# Reshaping a minibinder on a helical target surface

The binder covered a largely helical surface of a bacterial transferase hexapeptide family protein, where aromatic and aliphatic side chains lay alongside arginines. Every structure and effect described here came from computational prediction, not from measurement.

Target sequence: MNRVYKWYLRMHNSNYAFIRRFIEVMLHIIFSCDIPPEVKIGKNCKFAHNALGVVLHPKTVIGDNCSIGQNVTIDGRAGKTTVPVIGNNVLIGANALILGPVTIGDGAKIGAGAIVVKDVPPHATVIPEASRIIIEKHD

Starting binder, 74 residues: PSEKEFADMPLAEAFDATIEIERIIRGKGKPPPGEPSPEFLAEMNRMKEAVRNEDGTYDFDKMDAYLDKVAAEN

Backbone model:
């Protein structure tokens, strides 16, 4: 079992308010991630690099068998009350940003560094544009 | 640093931070004002005693066992 996922289960399943808060704080101090106890994360999910830099909105929903890379942000948008819903068997690459009321369909693959602000169909792949390389002459 | 030194430092800070965050939440126009509830504080003190070493430091292995125990109580 992924180490951060084990910590998540401890706080998510606890009815003790102190335990929920304490574990959330421990995740922040030890692993530098922001995973609130309210987040719904399905079975067999994995956080790469102990969720380093991961930020999840409390209302986030993540299905089963998902893989979440480091520095992923899943959050709402200003003026909206709903946040992303992630399906099952989704791969979210490192540094992806998933914002606003969007649905990520089952089996989708979100490429590293992608900025996702629209629904992604099931089994679709989001490929972010590679950096431009500009070569200047030096004499 | 040793695992014991590492575990002791974050646990003490985590207890203090947990109380401060709870005060902020309860004091920011949320339904309960200001102070953590007596139940919240009692839970904290039970955990502190369960994970404390004889020298007054906190033990990461005892904390890990305590958290598994409390998780099973749901």
């Amino acid at each position: 079992m992924n180490r951060v996922y084990k910590w998540y289960l401890r706080m998510h399943n606890s009815n003790y308010a102190f335990i929920r808060r304490f574990i959330e704080v421990m995740l922040h101090i030890i692993f530098s991630c922001d995973i609130p106890p309210e987040v719904k994360i399905g079975k067999n999910c994995k956080f790469a690099h102990n969720a380093l830099g991961v930020v999840l909105h409390p209302k986030t929903v993540i299905g089963d068998n998902c893989s979440i890379g480091q520095n992923v942000t899943i959050d709402g948008r200003a003026g909206k009350t709903t946040v992303p819903v992630i399906g099952n068997n989704v791969l979210i690459g490192a540094n992806a940003l998933i914002l606003g009321p969007v649905t990520i369909g089952d089996g989708a693959k979100i490429g590293a560094g992608a900025i996702v602000v629209k629904d992604v169909p099931p089994h679709a792949t989001v490929i972010p544009e590679a950096s431009r390389i500009i070569i200047e002459k030096h004499d | 640093p040793s695992e014991k030194e590492f575990a002791d430092m974050p646990l003490a800070e985590a207890f203090d931070a947990t109380i401060e965050i709870e005060r902020i939440i309860r004091g920011k126009g949320k339904p309960p004002p200001g102070e953590p509830s007596p139940e919240f504080l009692a839970e904290m003190n039970r955990m502190k005693e369960a994970v404390r070493n004889e020298d007054g430091t906190y033990d990461f292995d005892k904390m890990d066992a305590y958290l598994d125990k409390v998780a099973a109580e749901n």

Binder helix 1 lay along target F18, R21, F22, M26 and I30. Helix 2 gathered around target F18, while helix 3 reached target W7, R10, Y16, I19 and I23. Below, target residues are always labelled as such, and all others belong to the binder. Each mutant was built on and compared with the working design, the best sequence up to that point.

## Helix 2 and target F18

In the E13Q/F40M mutant, the binder's predicted hold on the target was weaker. F40 had rested against target A17, F18 and R21, whereas E13 had no stable partner. The mutant could not be placed reliably, so loss of the ring's packing was only a plausible cause.

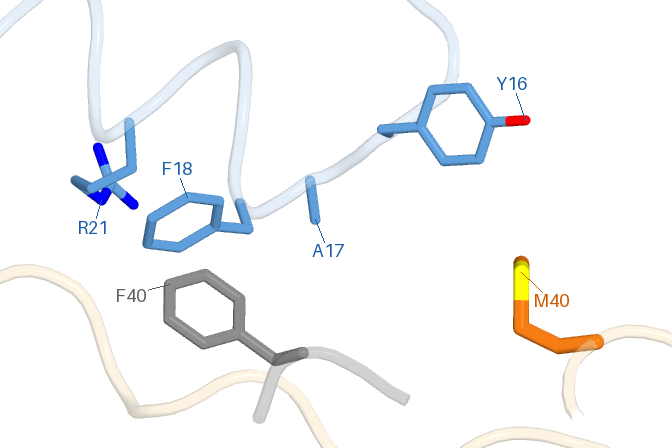
F40M, overlaid on the earlier pose, with the old side chain in gray, the new one in orange, and target Y16, A17, F18 and R21 in blue. Here and below, any dashes link polar atoms that lie close in one sampled model; the text goes by what most predictions agree on, which may be fewer bonds.

Under E13R/M44S, modelled binding was worse. M44 had leaned on target F18, and serine offers less nonpolar surface, but no dependable pose emerged to show which substitution mattered. The starting sequence remained the working design.

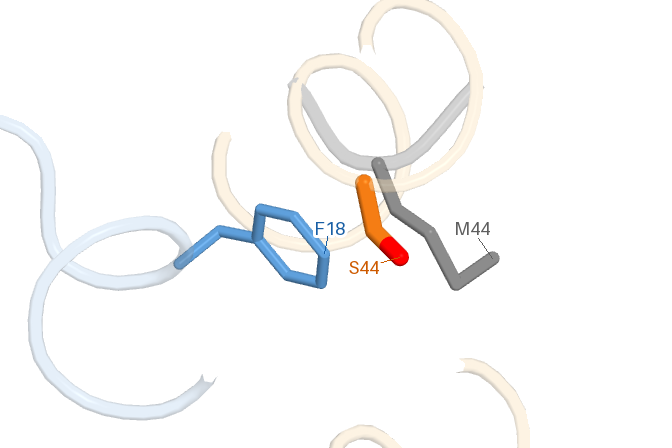
M44S beside target F18, with the mutant overlaid on the earlier pose.

## Helix 1 and the periphery

I21A/I24A in the binder strengthened predicted binding and was carried forward. A21 kept the isoleucine's contact with target R21, and position 24 had no lasting contact in either form. Alanine favors helices and may have eased crowding near the arginine, although neither substitution was tested alone.

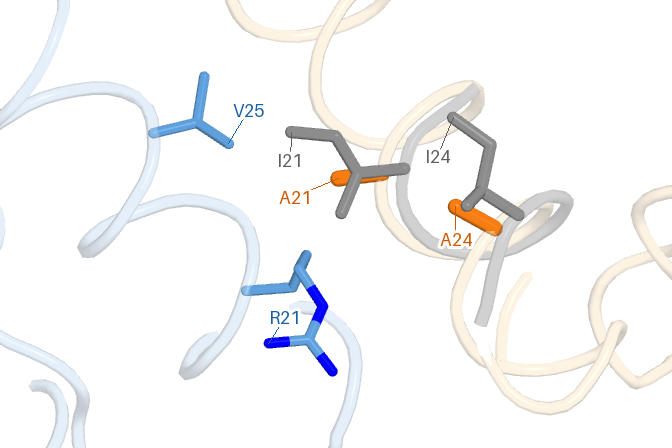
I21A/I24A with target R21 and V25.

For D8N/P33Y/A42E, the computed verdict was an improvement, and all three joined the working design. These positions, in helix 1, a loop and helix 2 respectively, made no persistent contact with the target before or after, so the contacts did not explain the gain.

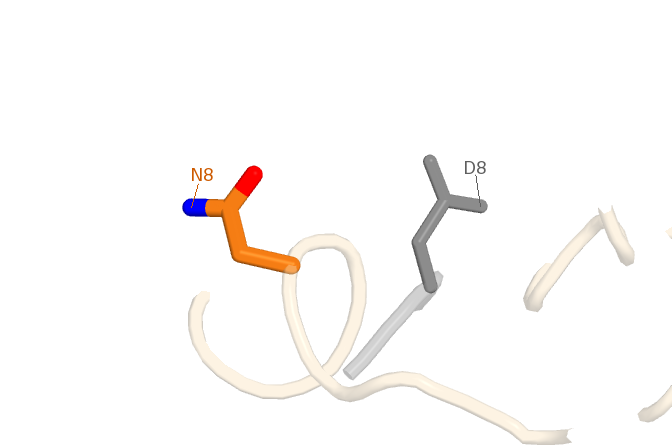
D8N, with the old binder overlaid on the new pose and no target residue near enough to draw.

In silico, L11F/F15N lowered the expected affinity sharply. L11 had touched target M26, and F15 had nestled against target F18 and F22. The mutant had no trustworthy pose. A small polar amide would probably suit those two rings poorly, though extra bulk at position 11 may also have contributed.

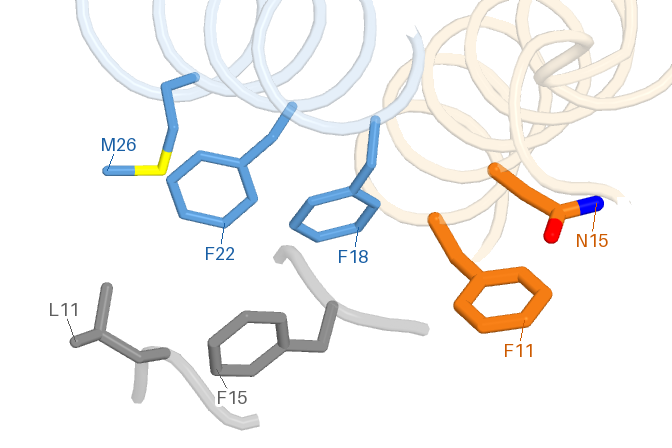
L11F/F15N overlaid on the earlier pose, with target F18, F22 and M26.

## Along the target helix from F18 to I30

In the E13R/M44S/A65E mutant, the modelled hold was about the same, and the working design stayed as it was. R13 gained contact with target I29, S44 still met target F18, and position 65 in helix 3 remained unengaged. E13R/M44S had fared worse earlier, which suggested that its effect depended on A65E or on the substitutions adopted since.

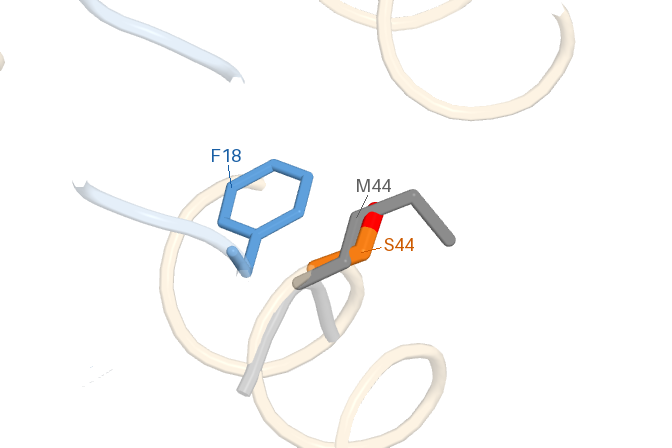
M44S next to target F18.

Under M9R/T18V/E43A, predicted binding was far worse. M9 had by then settled against target M26 and I30, a nonpolar patch that arginine abandoned. T18 had spanned target F18, R21 and F22, whereas valine met target F22 and V25. A43 still touched target F18 but lacked glutamate's packing against target Y16 and its hydrogen bonds to the backbone of target A17 and F18.

Elsewhere, F15, A21 and F40 lost contacts, while helix 3 gained some with target R3 and W7. The binder appeared to have shifted, though no single substitution could be blamed.

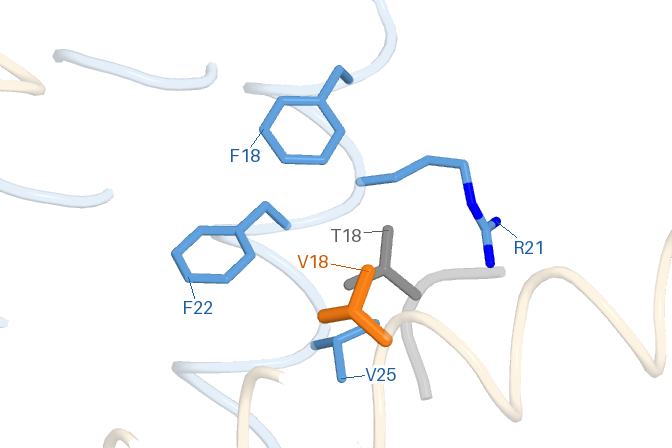
T18V among target F18, R21, F22 and V25.

P10V/L41I/M44S in the binder strengthened computed binding, and this mutant became the working design. Proline had lacked a regular partner, but V10 reached target M26 and I30, whose nonpolar side chains suit valine. Position 41 stayed out of the interface, and S44 preserved the contact with target F18. The new packing was a likely source of the gain, but it was not isolated.

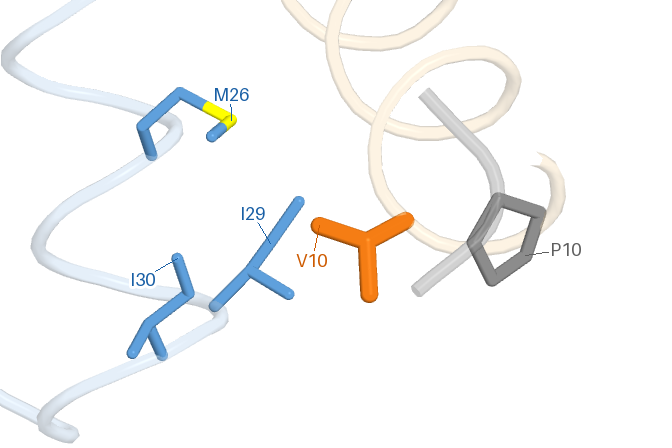
P10V facing target M26, I29 and I30.

## Helix 3 and target Y16 and I19

For L11I/Y66D/V70F, the prediction was a large setback. Unlike leucine, I11 only grazed target M26, along with target F22. D66 lost tyrosine's faint contact with target I19, and F70 kept target I19 but gave up valine's contact with target Y16. F60 gained target I30, while E13, F40 and L67 lost packing against target I29, R21 and R10 respectively. Altered shapes, or a charge near nonpolar surface, may have disturbed the wider fit.

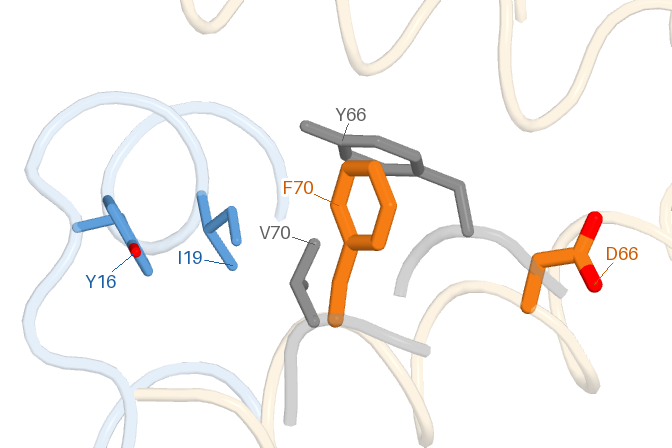
Y66D/V70F near target Y16 and I19.

In silico, A14F/S44W/L67F greatly reduced the expected affinity. A14 had sat against target F22 and M26, S44 against target F18, and L67 among target W7, R10, I19 and I23. Each substitution put a large ring where packing already existed. Crowding was a reasonable inference, but the mutant's placement was too uncertain to confirm it.

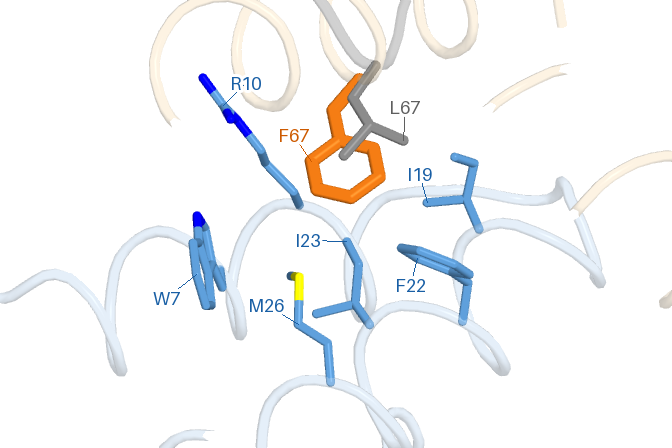
L67F with target W7, R10, I19, F22, I23 and M26.

In the V70Y/E73M mutant, the predicted grip was weaker. Y70 met target Y16 and I19 just as valine had, and position 73 had no consistent partner in either the working design or the mutant. The contacts left the decline unexplained, although both mutants with a ring at position 70 had lost ground.

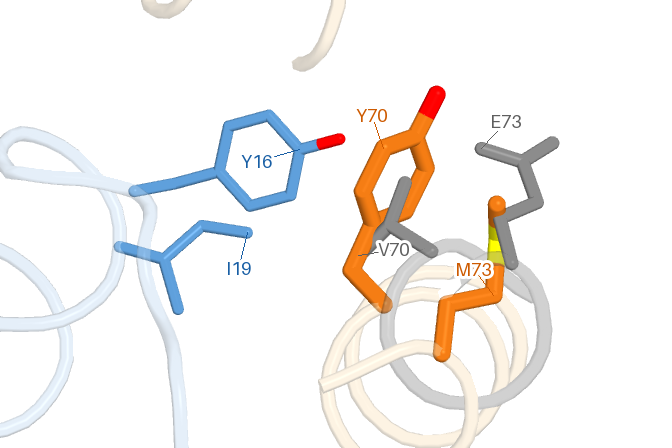
V70Y/E73M alongside target Y16 and I19.

## Helices 2 and 3 across target F18, F22 and R10

Under F40R/M47V/N74V, modelled binding was much worse. R40 merely brushed target A17 and F18 and no longer met target R21, whose like charge may have repelled it. The shorter V47 retained target F18 but lost target F22, while terminal position 74 remained marginal. In helix 1, L11 gained target F22, but V10 and A14 lost target M26, and A21 lost target R21.

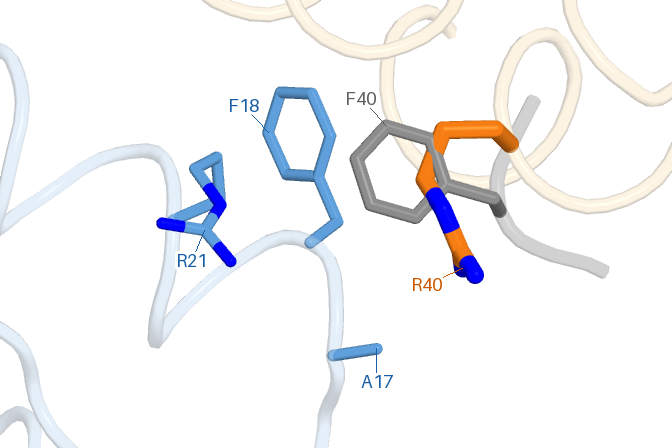
F40R beside target A17, F18 and R21.

E43R/M47I/M63D in the binder severely weakened predicted binding and left no reliable pose. E43 had accepted a hydrogen bond from the backbone of target F18, a role that arginine's side chain cannot fill. M47 had bridged target F18 and F22, and M63 had covered target W7, F22 and M26, an unwelcoming setting for aspartate's charge. Any of these changes could have contributed.

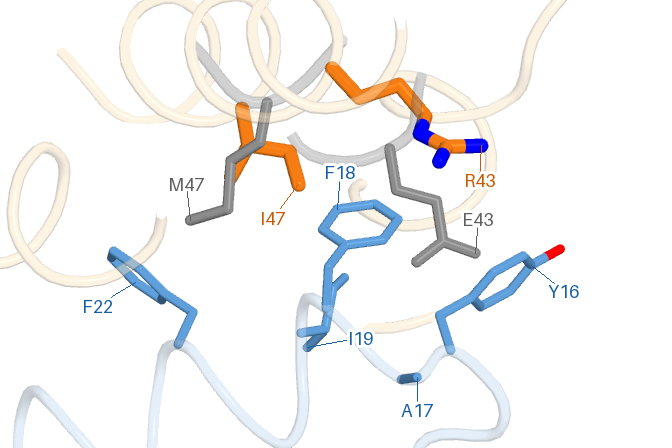
E43R/M47I with target Y16, A17, F18, I19 and F22.

For F40A/E43A/D64E, the computed result was a setback. A40 only skimmed target F18, and A43 lost both target Y16 and the backbone hydrogen bond. E64 kept the salt bridge to target R10 but not the backbone hydrogen bond, and L67 also slipped off that arginine. New contacts from V10, A17 and N74, to target I29, V25 and N13 respectively, apparently did not compensate.

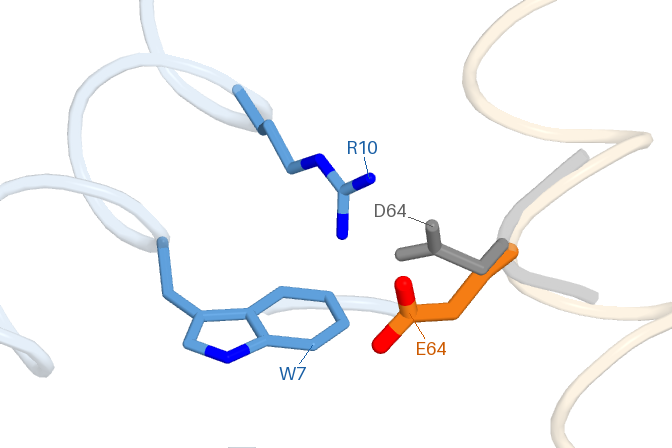
D64E near target W7 and R10.

## Helix 1 against target F22 and M26

In silico, F15K/T18S/F60K cut the expected affinity steeply. F15 and T18 had shared target F18 and F22, with T18 also meeting target R21, while F60 in helix 3 had lightly touched target M26. No convincing arrangement emerged for the mutant. Trading rings for charges and removing threonine's methyl group probably left too little nonpolar surface.

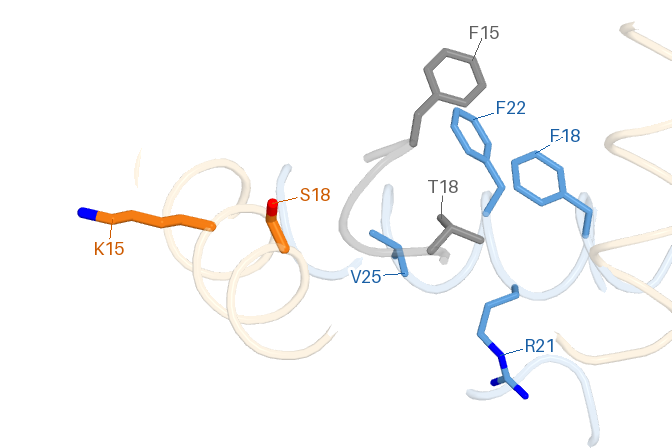
F15K/T18S overlaid on the earlier pose, with target F18, R21, F22 and V25.

In the L11M/E39K mutant, the predicted hold was essentially unchanged, and neither substitution was kept. M11 exchanged leucine's packing against target M26 for glancing contacts with target F22 and M26, while V10 picked up target I29, perhaps offsetting the loss. Position 39 in helix 2 had no stable partner with either charge.

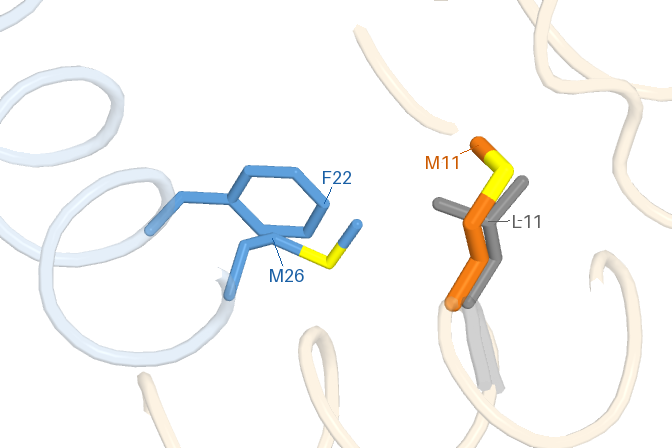
L11M beside target F22 and M26.

## The whole interface

The best design overall carried D8N/P10V/I21A/I24A/P33Y/L41I/A42E/M44S. It was predicted to bind far better than the start, and its interface was modelled with confidence.

Final binder: PSEKEFANMVLAEAFDATIEAERAIRGKGKPPYGEPSPEFIEESNRMKEAVRNEDGTYDFDKMDAYLDKVAAEN

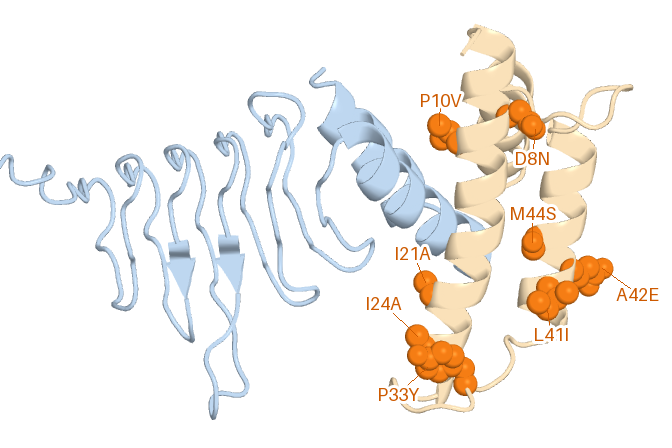
The final complex, with the target in pale blue, the binder in pale orange, and side chains that differ from the start as orange spheres.

The predictions favored nonpolar cover around target F18 and F22, supplied by aromatic F15 and F40, flexible M47 and M63, and compact T18. Aliphatic V10 and L11 extended that cover toward target M26 and I30, while L67 and V70 covered target I19. Small side chains sufficed at positions 14, 21 and 44. The favored polar partners were acidic: E43 for the backbone of target F18, and D64 and D68 for target R10.

Because substitutions came in groups, the cautions are inferences. The predictions argued against charged or strongly polar replacements at positions 15, 40 and 63, against losing the ring at 40 or the carboxylate at 43, and against bulky aromatics at 14, 44, 67 and 70.